# Nanobody design against a large polyvalent protein associated domain

The target is a large polyvalent protein associated domain-containing protein from Oscillospiraceae.

Target sequence: MILTINEDAYRFKTLSEFKSSMSRGGDVEFKWKGTDYTLSSIWPNEKMKFSIGPCTRVEKDCTVYDTVDELLEYKVGGDRLRDIITQAEIIDRTL

Starting nanobody binder, numbered sequentially along the chain: QVQLQESGGGLVQPGGSLRLSCAASGLIFFLHTRSWYRQAPGKERELVATTDVFGTSTQYADSVKGRFTISRDNAKNTVSLQMNSLKPEDTAVYYCNLEKRYYDGPLYYWGQGTQVTVSS

All structures and outcomes here are predicted by a model, and none has been measured.

## Trial 1: K100L

Binder Lys100, in CDR3, has no assignable contacts because the starting design cannot be placed reliably. With leucine there, the modelled interface deteriorates. The variant's placement is also uncertain, so contacts offer no explanation, and the start remains the running best.

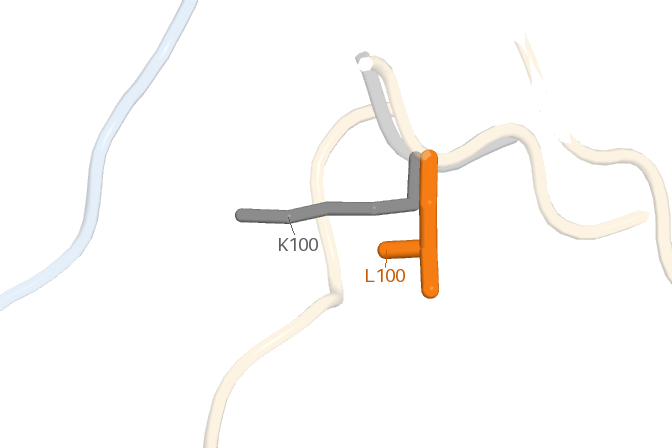
K100L has no target residue near enough to draw; close-ups show old side chains in gray, new ones in orange and target residues in blue. Each close-up shows one of several predicted models, with close polar atoms joined by dashes; only those that persist from model to model count as bonds in the text.

## Trial 2: L107V

Binder Leu107, further along CDR3, likewise has no known partners. The modelled interface improves, and L107V joins the running best. Val107 makes no consistent contact with the target, so the benefit is probably indirect, perhaps from a β-branched residue restricting the loop's shape.

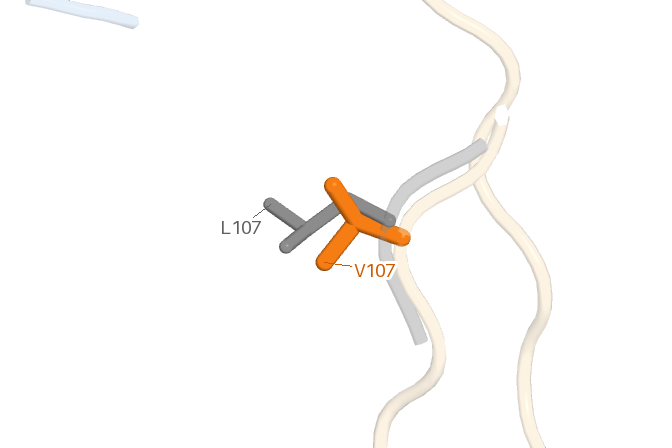
L107V is shown with no target residue close enough to draw.

## Trial 3: Y102H

Binder Tyr102, in CDR3, rests against target Gly25 and Thr94. Histidine makes the modelled interface deteriorate and is dropped. The binder loses its defined placement, possibly because the smaller, more polar ring covers these loop residues less well.

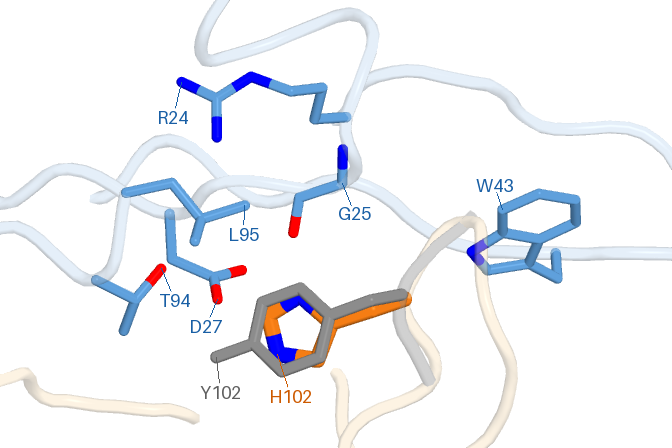
Y102H is shown with target Arg24, Gly25, Trp43, Thr94 and Leu95.

## Trial 4: R101L

Binder Arg101, in CDR3, lies against target Trp43, shares a backbone hydrogen bond with it and forms a salt bridge with target Glu46. The modelled interface deteriorates sharply, so arginine stays. No reliable pose remains. Leucine could plausibly pack on tryptophan but cannot pair with glutamate, which suggests that arginine's reach and charge matter.

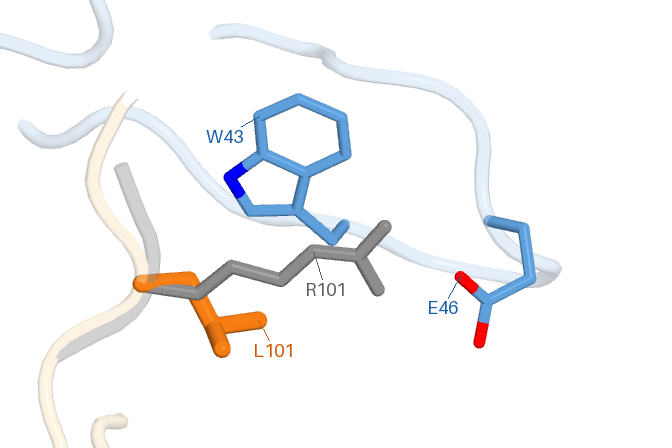
R101L is overlaid beside target Trp43 and Glu46.

## Trial 5: Y108N

Binder Tyr108, near the end of CDR3, has no lasting contact with the target. The modelled interface is essentially unchanged, and the mutation is not kept. Asn108 also stays clear of the target, which probably explains why so different a side chain is tolerated.

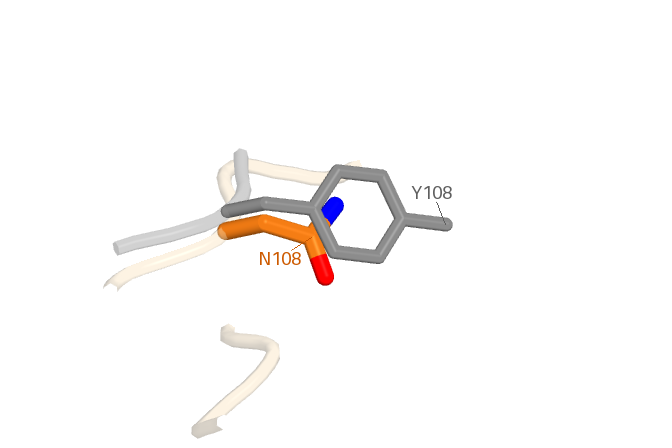
Y108N is shown with no target residue within drawing range.

## Trial 6: F29Q + L31V + R101H + Y103F

In the binder's CDR1, Phe29 grazes target Arg57 and Leu31 meets target Ser40. In CDR3, binder Arg101 engages target Trp43 and Glu46, while binder Tyr103 touches target Arg24 and Met48, with a backbone-to-backbone hydrogen bond to Arg24.

The modelled interface deteriorates greatly, and the set is discarded. The variant has no dependable pose. Losing Arg101 is a plausible cause given trial 4, but none of these mutations is tested alone.

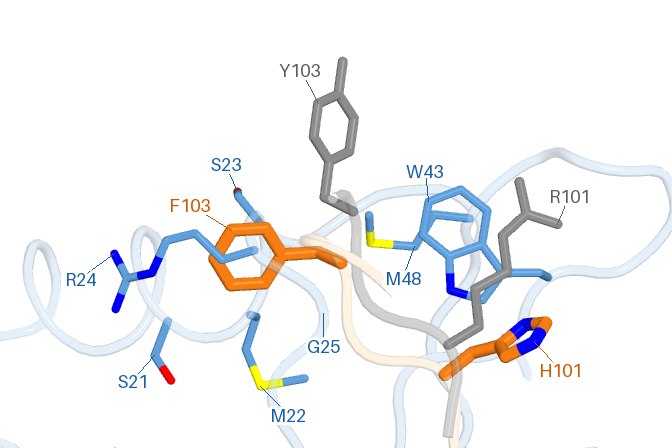
Y103F and R101H are overlaid near target Ser23, Arg24, Gly25, Trp43 and Met48.

## Trial 7: Y102S

Binder Tyr102 still covers target Gly25 and Thr94. With serine, the modelled interface deteriorates, and the running best stands. The placement becomes uncertain. Serine keeps a hydroxyl, though much closer to the backbone, so the ring's size and reach seem to be what is missed.

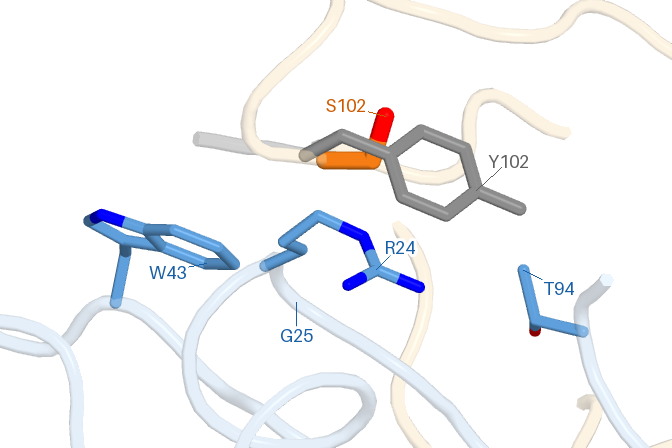
Y102S is shown with target Arg24, Gly25, Trp43 and Thr94.

## Trial 8: Y103V

Binder Tyr103 leans on target Arg24 and Met48 and hydrogen-bonds to Arg24 through both backbones. Valine improves the modelled interface and is carried forward alongside Val107.

Val103 keeps those interactions and adds target Trp43. Elsewhere, binder Ala75 gains a backbone-to-backbone hydrogen bond with target Arg57. A compact hydrophobic side chain may fit among Arg24, Trp43 and Met48 better than a ring, letting the whole binder settle differently.

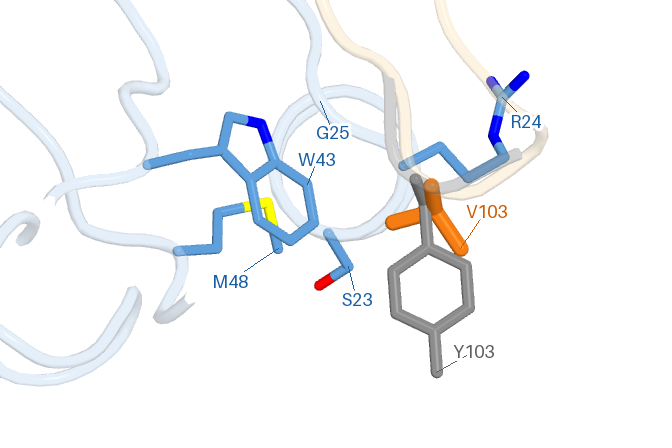
Y103V is shown with target Ser23, Arg24, Gly25, Trp43 and Met48.

## Trial 9: L31E

Binder Leu31 now sits against Ile42, on a target strand. A large deterioration of the modelled interface follows, and leucine is retained. The variant cannot be placed with confidence. A carboxylate is probably costly beside a hydrophobic isoleucine, and nearby target Glu59 may repel it.

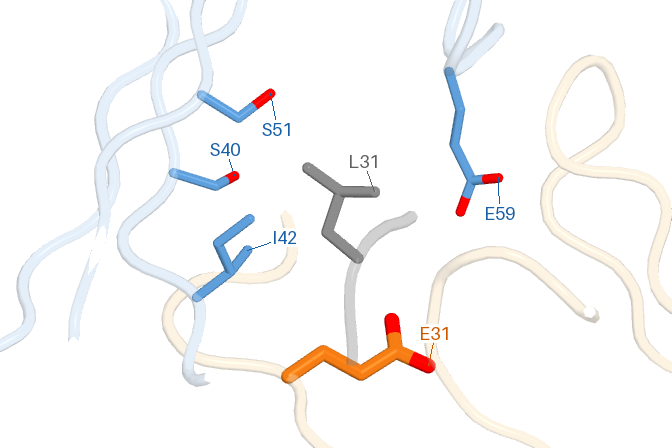
L31E is overlaid among target Ser40, Ile42, Ser51 and Glu59.

## Trial 10: L27M + I28L + L31M + Y102F

In the binder's CDR1, Leu27 contacts target Asp92 and Thr94, Ile28 contacts target Val28, Glu29 and Thr38, and Leu31 contacts target Ile42. Binder Tyr102 spans target Gly25, Thr94 and Leu95. The modelled interface holds about level, so the running best is unchanged.

Binder Met27 adds target Asp27 and Arg93, binder Leu28 shifts to Asp27, and binder Met31 adds target Ser40. Binder Phe102 keeps target Gly25 and Thr94 but loses Leu95. These conservative swaps preserve side-chain character, and the tyrosine hydroxyl looks dispensable, although gains and losses could be cancelling.

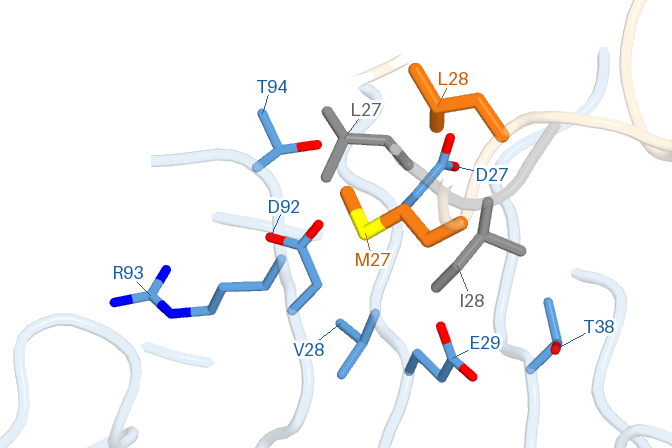
L27M and I28L are shown with target Asp27, Val28, Glu29, Thr38, Asp92, Arg93 and Thr94.

## Trial 11: Y102A

Binder Tyr102 lies across target Gly25 and the C-terminal Thr94 and Leu95. The modelled interface deteriorates severely, and alanine is rejected. No settled pose survives. Together with the histidine, serine and phenylalanine variants, this suggests a need for a large, mostly nonpolar ring.

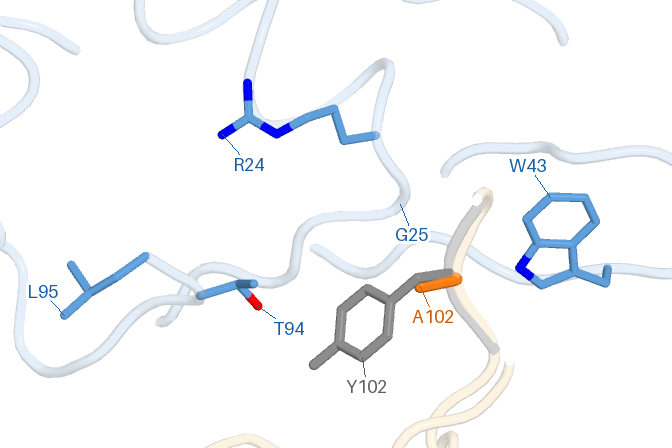
Y102A is shown with target Arg24, Gly25, Trp43, Thr94 and Leu95.

## Trial 12: F30Y

Binder Phe30, in CDR1, nestles against target Thr38, Arg57 and Cys62. Adding a hydroxyl leaves the modelled interface much as it was, and phenylalanine stays. Of those partners, Tyr30 keeps only Arg57, while binder Ile28 picks up target Arg57 and binder Phe29 picks up target Asp27. The loop appears to exchange contacts without net benefit.

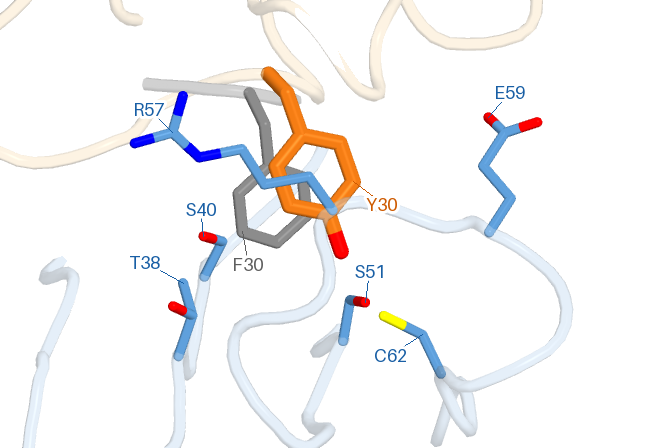
F30Y is shown with target Thr38, Ser40, Arg57 and Cys62.

## Trial 13: F30E

Binder Phe30 again starts against target Thr38, Arg57 and Cys62. With glutamate, the modelled interface deteriorates drastically, and the mutation is dropped. The binder has no clear placement. Although a salt bridge to Arg57 is conceivable, the site apparently values nonpolar packing more.

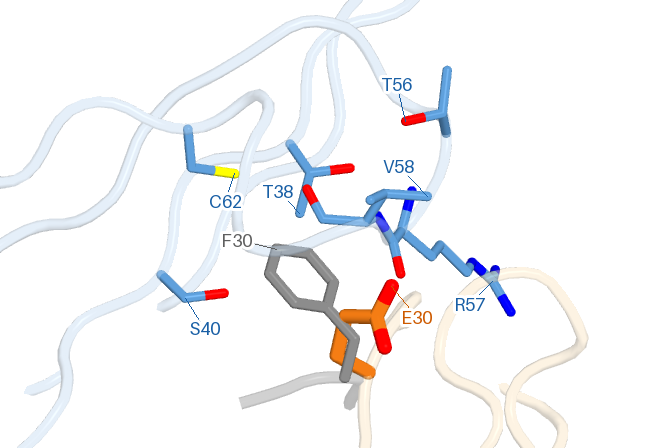
F30E is overlaid near target Thr38, Ser40, Arg57 and Cys62.

## Trial 14: L27M + F54R + Y102I + V103L

Binder Leu27 touches target Asp92 and Thr94, and binder Phe54, in CDR2, covers target Ile42 and Pro44. Binder Tyr102 meets target Gly25, Thr94 and Leu95, while binder Val103 holds target Arg24, Trp43 and Met48.

The modelled interface deteriorates heavily, and nothing is kept. The pose becomes unreliable. Putting a charge on a hydrophobic patch and removing the ring at binder position 102 are both plausible causes, but their effects cannot be separated.

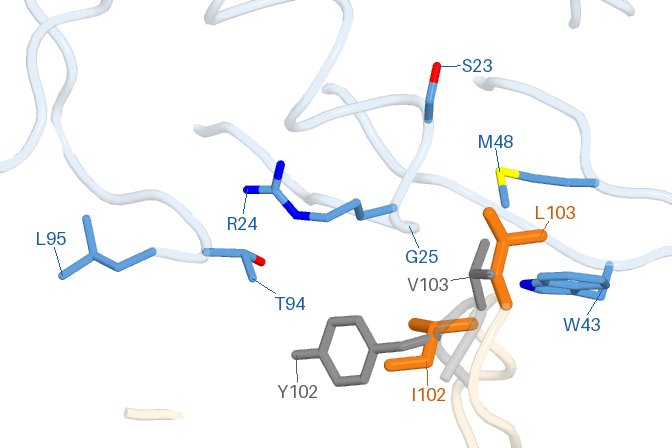
V103L and Y102I are shown with target Arg24, Gly25, Trp43, Met48, Thr94 and Leu95.

## Trial 15: H32R + K100R + V103Y + Y108N

Binder His32, in CDR1, only brushes target Asp27 and Ser41. Binder Lys100 forms a salt bridge with target Asp27 and hydrogen bonds with target Ser41 and the backbones of Gly25 and Ser41. Binder Val103 sits among target Arg24, Trp43 and Met48, and binder Tyr108 has no steady partner.

The result is a major deterioration of the modelled interface, so the running best stands. The variant lacks a trustworthy pose. V103Y undoes an earlier gain, and arginine may be too bulky for the lysine's polar niche, but no single mutation can be blamed.

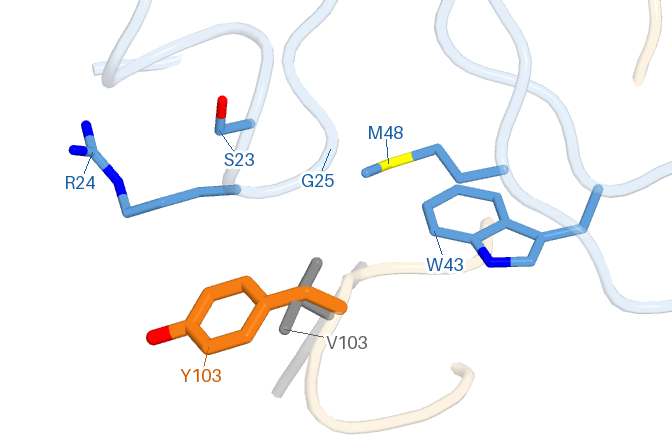
V103Y is shown with target Ser23, Arg24, Gly25, Trp43 and Met48.

## Trial 16: F30L + L31P + V53L + P106T

Binder Phe30 contacts target Thr38, Arg57 and Cys62. Binder Leu31 and Val53, the latter in CDR2, both touch target Ile42, and binder Pro106 in CDR3 has no stable contact. The modelled interface improves, and all four mutations enter the running best.

Binder Leu30 moves onto target Ser40 and Ile42, binder Leu53 stays on Ile42, and binder Pro31 and Thr106 make no steady contact. Binder Ile28 gains target Thr94. On the binder side, Leu27 loses target Asp92, Phe54 loses target Ile42, and Ala75 loses its hydrogen bond to target Arg57. CDR1 seems to rearrange around Ile42, though this trial alone cannot assign credit.

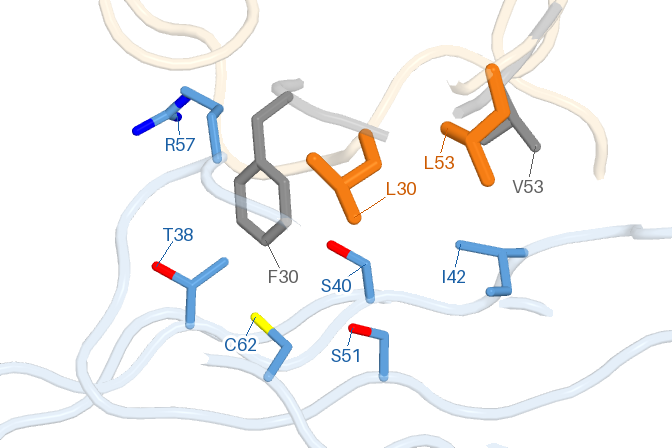
F30L and V53L are shown with target Thr38, Ser40, Ile42, Arg57 and Cys62.

## Trial 17: L30F

Binder Leu30 rests on target Ser40 and Ile42. Restoring phenylalanine makes the modelled interface deteriorate, so leucine stays. Phe30 returns to target Arg57 and Cys62 and makes a backbone hydrogen bond to Ser40, but leaves Ile42. In this version of the loop, covering Ile42 seems to be worth more.

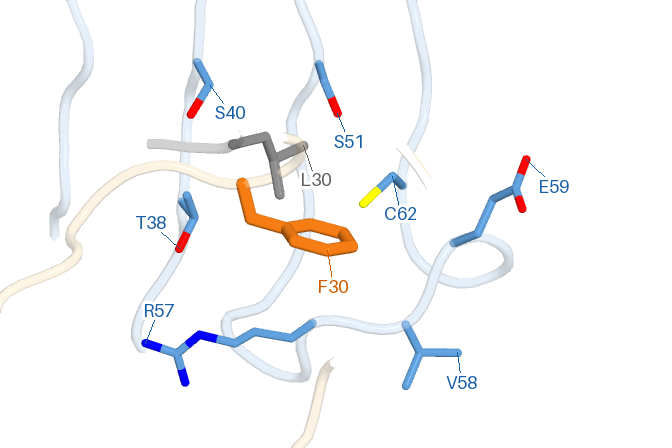
L30F is shown with target Thr38, Ser40, Arg57, Glu59 and Cys62.

## Trial 18: L53E

Binder Leu53 presses against target Ile42. The modelled interface deteriorates steeply, and glutamate is discarded. No confident placement remains. As in trial 9, burying a charge against this isoleucine is the likely problem.

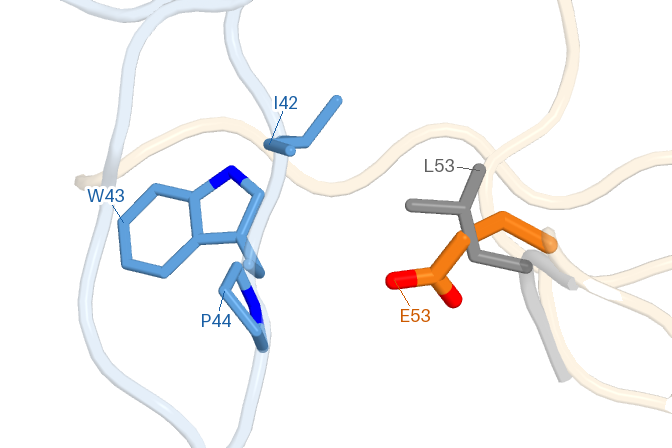
L53E is overlaid beside target Ile42, Trp43 and Pro44.

## Trial 19: P31L

Binder Pro31 has no persistent contact with the target. Returning to leucine, the modelled interface deteriorates, and proline is retained. Yet Leu31 reaches target Ser40 and Ile42, and binder Leu27 regains target Asp92, so the contacts do not explain the loss. Proline may help by holding CDR1 in a shape that presents Leu30 to the target.

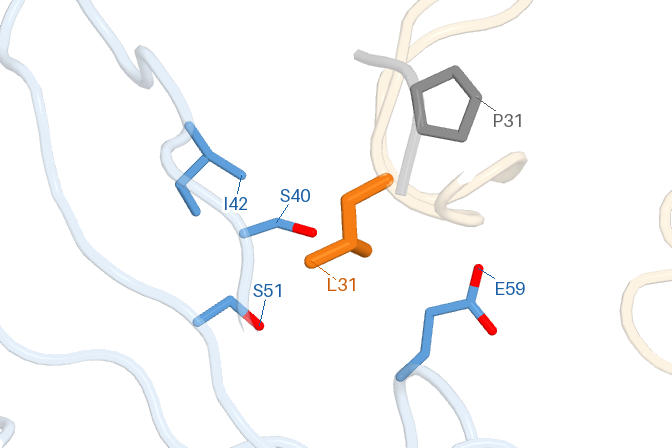
P31L is overlaid near target Ser40, Ile42, Ser51 and Glu59.

## What this target wants

The best design comes from trial 16 and carries F30L + L31P + V53L + Y103V + P106T + L107V. Its modelled interface is far better than the start's, though predicted with only moderate confidence.

Final binder sequence: QVQLQESGGGLVQPGGSLRLSCAASGLIFLPHTRSWYRQAPGKERELVATTDLFGTSTQYADSVKGRFTISRDNAKNTVSLQMNSLKPEDTAVYYCNLEKRYVDGTVYYWGQGTQVTVSS

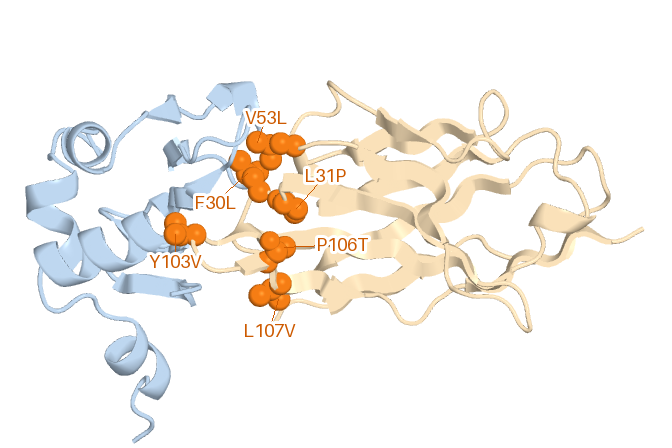
The final complex shows the target in pale blue, the binder in pale orange and side chains changed from the start as orange spheres.

The predictions favor a CDR3 anchored by binder positions 100 to 103. Lys100 pairs with target Asp27 and hydrogen-bonds to the backbones of target Gly25 and Ser41, while Arg101 lies on target Trp43 and pairs with Glu46. Binder position 102 prefers a tyrosine-sized ring over target Gly25, Thr94 and Leu95. Binder position 103 prefers valine to tyrosine among target Arg24, Trp43 and Met48.

They also favor hydrophobic cover for target Ile42, supplied by binder Leu30 and Leu53, although V53L is never tested alone. Binder Pro31 and Val107 appear to help through loop shape, and the contribution of binder Thr106 is unknown. Binder Ile28 adds packing from target Asp27 and Glu29 across to Thr94, and binder Leu27, Asn74 and Asn77 meet target Arg57.

The predictions argue against glutamate at binder positions 30, 31 and 53, small or more polar residues at 102, and removing the positive charge at 100 or 101. They do not reward added contacts as such, so a residue that never touches the target can still be worth keeping.